Mutating a nanobody against a Luteimonas DUF3247 protein

The target is a DUF3247 family protein from Luteimonas, possibly a single domain of it, and the binder is a 118-residue nanobody.

Target sequence: MTRRAQRVCVEPGAIDRMTGLLPLLDEEAHVRVTLEDGRRISGVVLVKPGLQTFLDAAGNEGVNAVVKLDDVDGSGEARSYWLDTFVEVTRYAGTGTDDRIG

Starting nanobody: QVQLQESGGGLVQAGGSLRLSCAASGSILSITSNGWYRQAPGKEREFVAAIYSSGFILYADSVKGRFTISRDNAKNTVYLQMNSLKPEDTAVYYCAVPDPRTGRFGYWGQGTQVTVSS

The site centered on a target helix bearing Pro12, Gly13, Ile15, Asp16 and Thr19, flanked by Glu11 and Leu51 in loops and Thr53 and Val63 in strands. All structures and binding outcomes here were computed, and none was measured. Numbering runs sequentially along each chain and follows no antibody scheme. Mutations were always in the nanobody, and each design was made from and compared with the template, the best design up to then.

Design 1. With S33A, S54G and F56L, computed binding went down sharply. Ser33 in CDR1 had rested on the target's Pro12, while in CDR2 Ser54 and Phe56 had met its Thr19 and Phe56 its Leu51. Three smaller side chains may have covered too little surface, but no reliable pose emerged to check this.

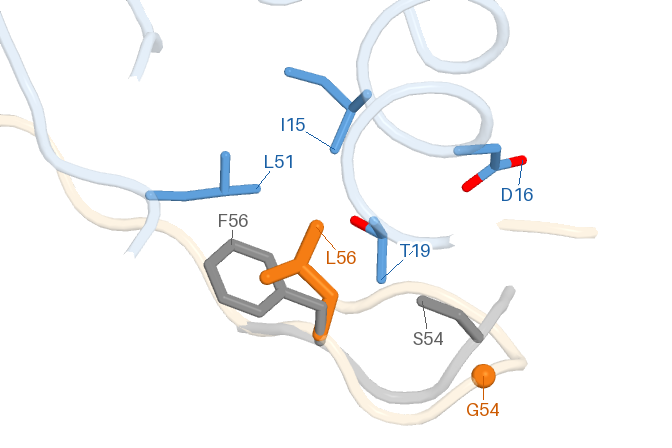
F56L and S54G overlaid on the template's pose near the target's Asp16, Thr19 and Leu51, with old side chains gray, new ones orange and target residues blue. Only one of the repeated predictions is pictured each time, with dashes for its possible hydrogen bonds; only those that persist from model to model count as bonds in the text.

Design 2. Y52F and S53Y in CDR2 were predicted to be very damaging, and the nanobody could not be placed with confidence. Tyr52 had lain against the target's Pro12 and Ile15, and Ser53 had hydrogen-bonded to its Asp16. A bulky ring may not fit where serine did, although the missing Tyr52 hydroxyl could also matter.

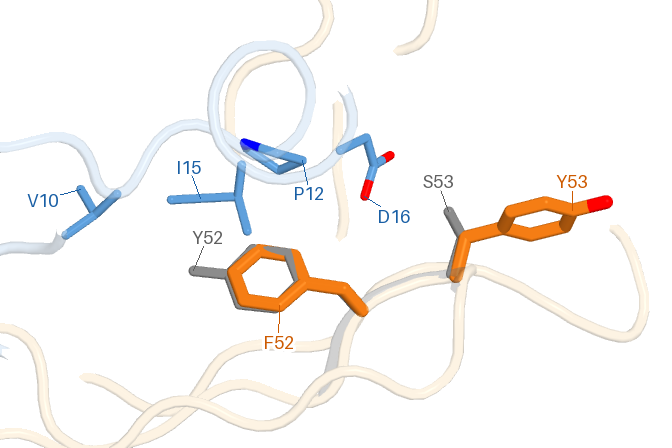
Y52F and S53Y overlaid on the template's pose, with the target's Pro12, Ile15 and Asp16.

Design 3. S54A, Y59N and F105W raised computed binding, and this design became the template. In CDR3, Trp105 kept phenylalanine's contact with the target's Pro12 and added a hydrogen bond from its backbone to the target's Glu11. Ala54 only brushed the target's Thr19, and position 59 stayed peripheral. The larger ring is a plausible contributor, but was not tested alone.

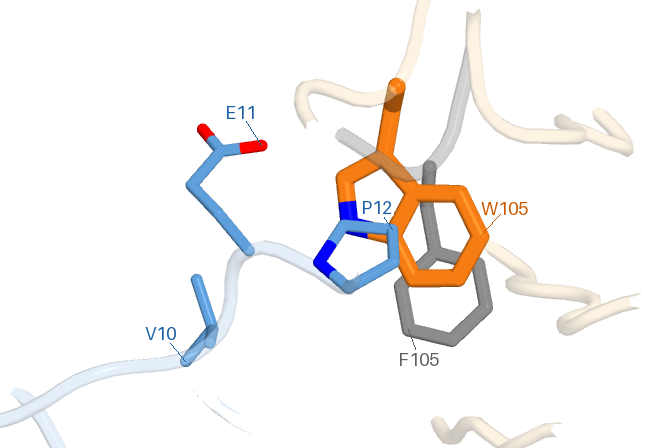
F105W beside the target's Val10, Glu11 and Pro12.

Design 4. F56Y, L58P and P98A were predicted to be highly advantageous and were carried forward. Tyr56 still packed against the target's Leu51 and Val63, and now also hydrogen-bonded to the Leu51 backbone, which phenylalanine's side chain cannot do. Pro58 lost most of leucine's contact with Val63, and Ala98 in CDR3 stayed on the target's Pro12. The nanobody's framework Asp61 gained a salt bridge to the target's Arg3. The new hydroxyl probably helped, though the three mutations share the credit.

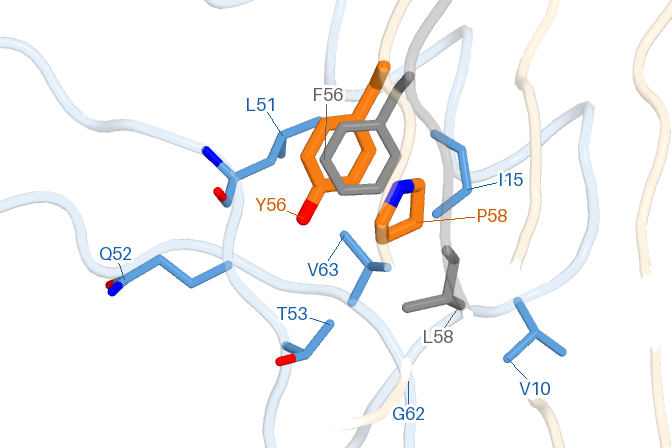
F56Y and L58P with the target's Leu51, Thr53 and Val63.

Design 5. Computed binding fell steeply with Y52L and G103K. Leu52 still touched the target's Val10 and Ile15, but lost tyrosine's Pro12 contact and the hydrogen bond it made to the Val10 backbone in this template. Lys103 in CDR3 kept glycine's main-chain bond to the target's Gly13 and reached its Asp16. The pose shifted, and new contacts elsewhere apparently did not offset the lost Ser53–Asp16 and Asp61–Arg3 links from nanobody to target.

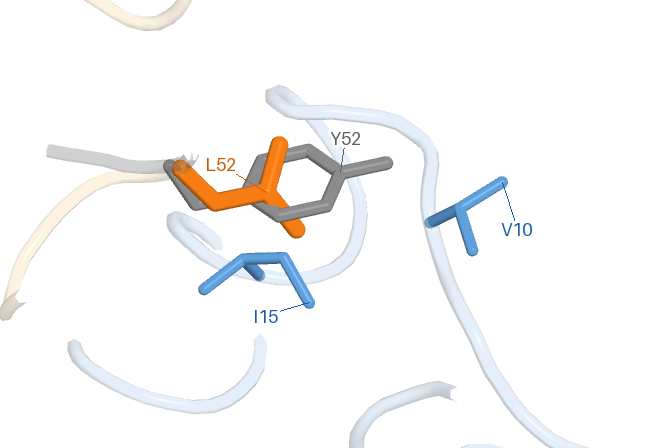
Y52L near the target's Val10 and Ile15, with the old binder laid onto the new pose.

Design 6. Y56W, G103F and W105S were predicted to be severely damaging, leaving no dependable pose. Serine removed a ring that had covered the target's Glu11 and Pro12, and tryptophan replaced the hydroxyl-bearing ring at its Leu51. Phe103 may also have crowded the close backbone approach to the target's Gly13.

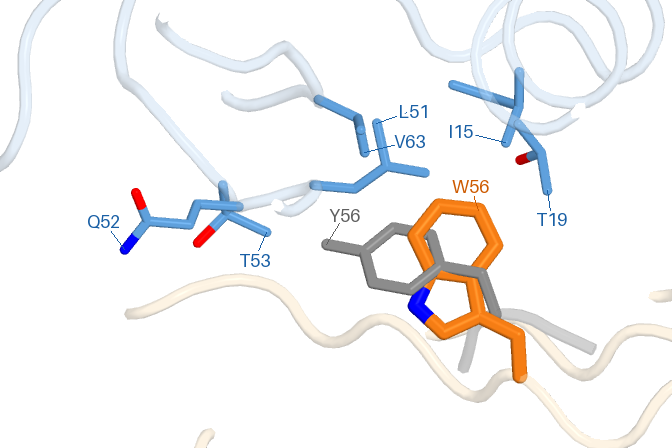
Y56W overlaid on the template's pose, with the target's Leu51, Thr53 and Val63.

Design 7. Y52Q, Y56F and P58V sent computed binding far down, with no trustworthy structure. Both tyrosines had combined nonpolar packing with a hydrogen bond to the target's backbone. Glutamine lacks the ring and phenylalanine the hydroxyl, which may explain the loss, though Val58 cannot be ruled out.

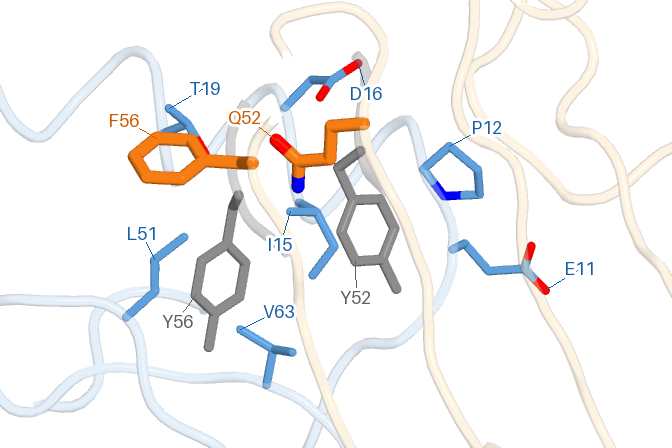
Y52Q and Y56F overlaid on the template's pose, with the target's Pro12, Ile15, Leu51 and Val63.

Design 8. I31K in CDR1 and G106S in CDR3 were predicted to be advantageous, giving a new template. Neither position touched the target consistently before or after, so the contacts do not explain the gain.

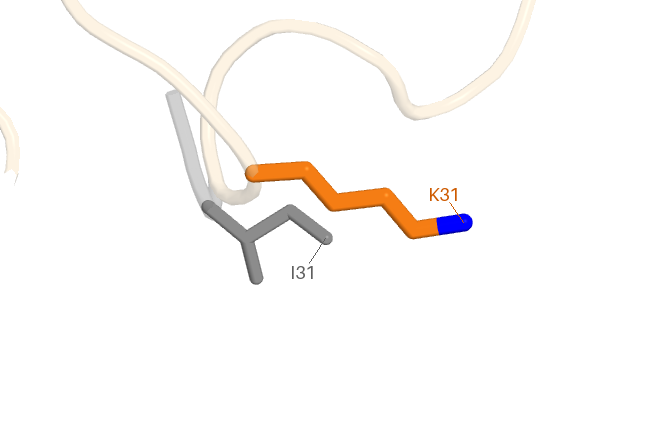
I31K, with no target residue near enough to be drawn.

Design 9. S33R and G103D brought a large drop in computed binding. The nanobody adopted a different pose, with Arg33 salt-bridged to the target's Asp70, Asp103 to its Lys68, and both against its Leu46. The small residues they replaced had met the target's Pro12 and Gly13, where long or charged side chains may be hard to accommodate.

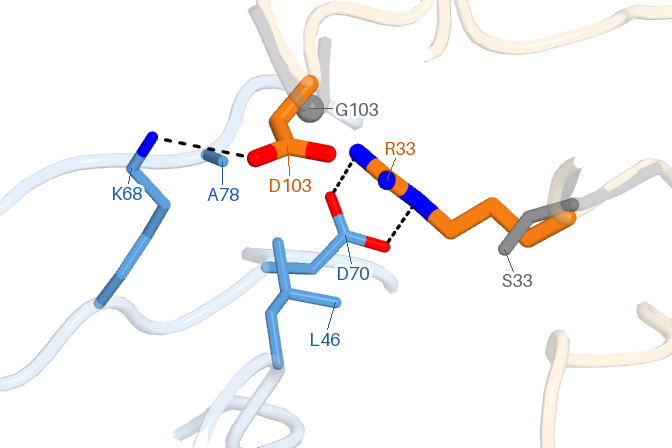
G103D and S33R near the target's Leu46, Lys68 and Asp70, with the old binder laid onto the new pose.

Design 10. S33F with Y56N was predicted to be very damaging, and the pose became uncertain. Phenylalanine may have been too large for serine's place at the target's Pro12. Asparagine can form hydrogen bonds, but is probably too short and polar to span the target's Leu51 and Val63 as tyrosine had.

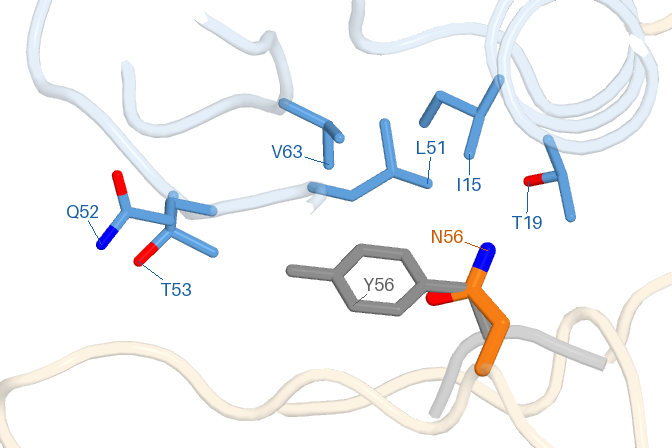
Y56N overlaid on the template's pose, with the target's Leu51 and Val63.

Design 11. After A54S, A98Y and W105K, computed binding went down greatly and no convincing complex formed. Ala54 had sat against the target's Asp16 and Thr19, and Ala98 and Trp105 against its Pro12. Tyrosine may have overfilled that space, while flexible lysine offers no flat face for a proline ring.

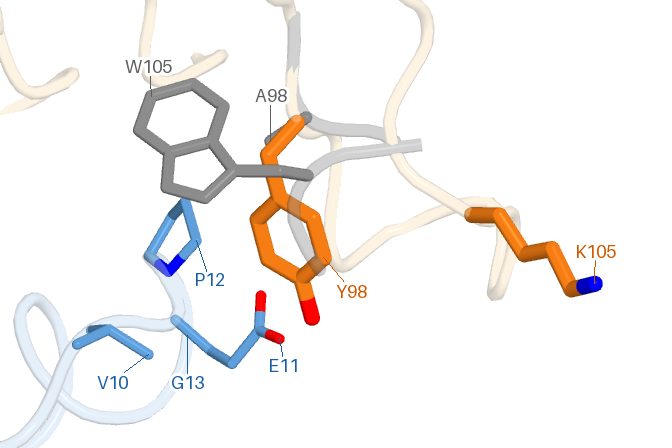
A98Y and W105K overlaid on the template's pose, with the target's Val10, Glu11, Pro12 and Gly13.

Design 12. The model predicted S33R and Y56I to be strongly damaging and gave no reliable pose. Isoleucine is nonpolar but cannot make tyrosine's hydrogen bond to the target's Leu51 backbone. Arginine again put a long, charged chain where serine had met the target's Pro12.

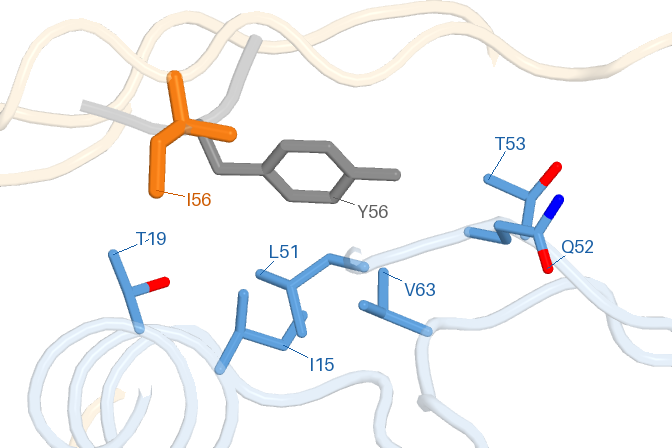
Y56I overlaid on the template's pose, with the target's Leu51 and Val63.

Design 13. A54S and W105F, both returns to starting residues, lowered computed binding. Ser54 only grazed the target's Asp16 and Thr19, without alanine's backbone bond to Asp16. Phe105 retained the contacts with the target's Glu11 and Pro12 but, lacking an indole NH, lost tryptophan's bond to the Val10 backbone. The nanobody's Tyr52 bonded there instead, while its Tyr56 lost the bond to the target's Leu51. This suggests that at least one of Ala54 and Trp105 was useful.

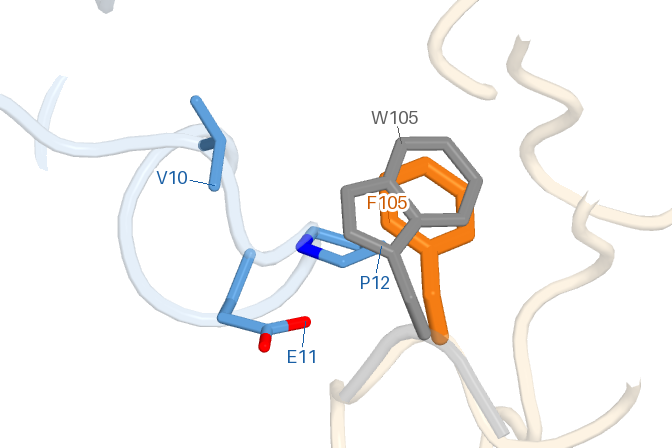
W105F beside the target's Val10, Glu11 and Pro12.

Design 14. S53L, P58W and R104G cut computed binding heavily. Trp58 reached much further than proline, touching the target's Val10, Ile15 and Val63, among others, and hydrogen-bonding to its Thr53. However, Leu53 lost serine's side-chain bond to the target's Asp16, and Gly104 in CDR3 lost arginine's salt bridge to its Glu11. The nanobody's Tyr56 and Trp105 also lost their bonds to the target's Leu51 and Val10. Extra packing apparently could not replace these polar links.

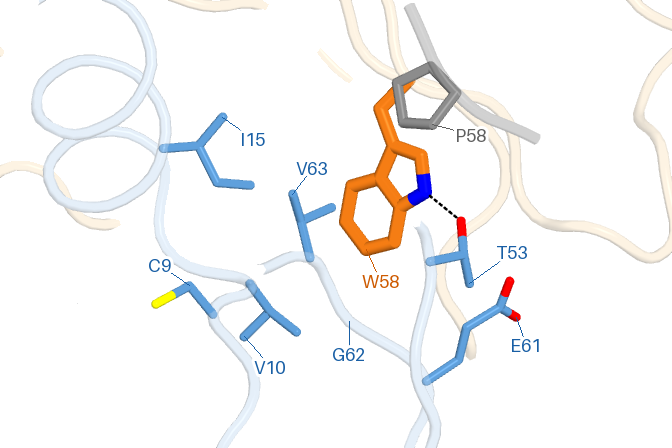
P58W among the target's Val10, Ile15, Thr53, Glu61 and Val63.

Design 15. R104Y and W105F were predicted to be highly damaging. Tyr104 touched the target's Glu11 but could not form a salt bridge, and Phe105 again gave up the bond to its Val10. The loss exceeded that of design 13, which shared W105F, suggesting that the positive charge at 104 mattered.

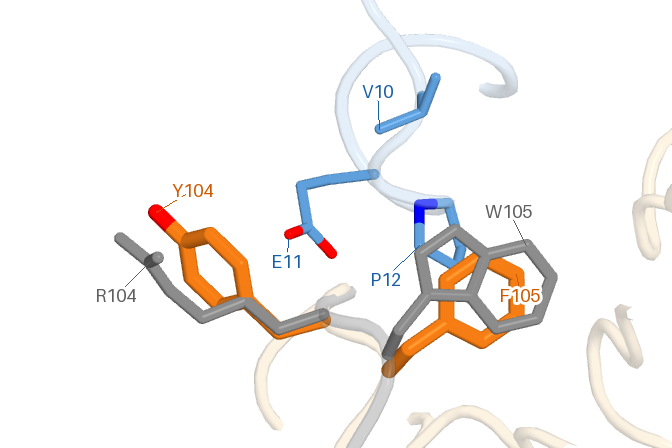
W105F and R104Y beside the target's Val10, Glu11 and Pro12.

Design 16. With Y52N and P58G, computed binding went far down and the pose was unresolved. Asparagine probably could not cover the target's Pro12 and Ile15 as tyrosine had. Pro58 had only skimmed the target's Thr53, but glycine may have loosened CDR2.

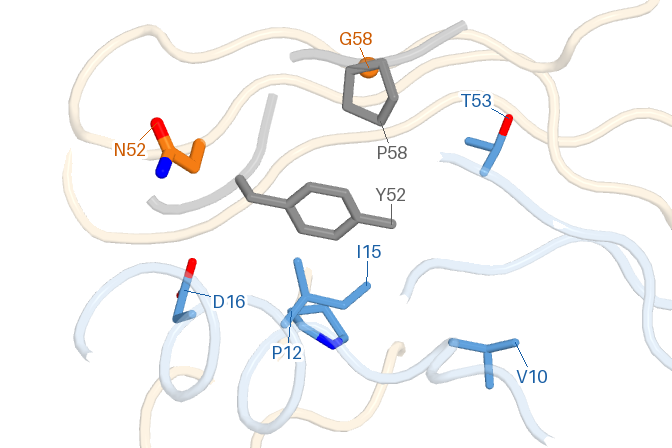
Y52N and P58G overlaid on the template's pose, with the target's Pro12, Ile15 and Thr53.

Design 8 was the best overall, with a confidently modelled interface and computed binding far above the start. It carried I31K, S54A, F56Y, L58P, Y59N, P98A, F105W and G106S.

Final nanobody: QVQLQESGGGLVQAGGSLRLSCAASGSILSKTSNGWYRQAPGKEREFVAAIYSAGYIPNADSVKGRFTISRDNAKNTVYLQMNSLKPEDTAVYYCAVADPRTGRWSYWGQGTQVTVSS

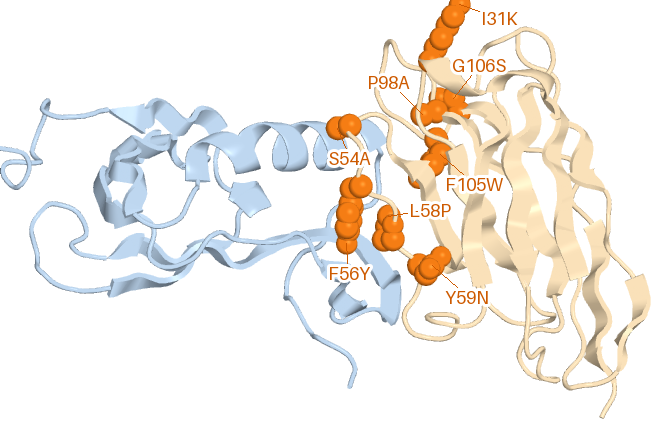
The final complex, with the target pale blue, the nanobody pale orange and side chains that differ from the start as orange spheres.

The predictions favor a binder that surrounds the target's Pro12 with two aromatic residues, Tyr52 and Trp105, and two small ones, Ser33 and Ala98. They favor rings that can also hydrogen-bond to exposed target backbone: Tyr56 at Leu51 and Trp105 at Val10. The target's acidic residues appear to want specific partners, with Arg104 facing Glu11 and a compact Ser53 and Ala54 at Asp16. The binder's Gly103 pairs with the target's Gly13 backbone, and its Asp61 with the target's Arg3.

Since mutations always came in groups, these preferences are inferences. The predictions argue against bulk at binder positions 33, 53, 98 and 103, replacing either interface tyrosine, shrinking Trp105, and trading hydrogen bonds or the Glu11 salt bridge for more contact area.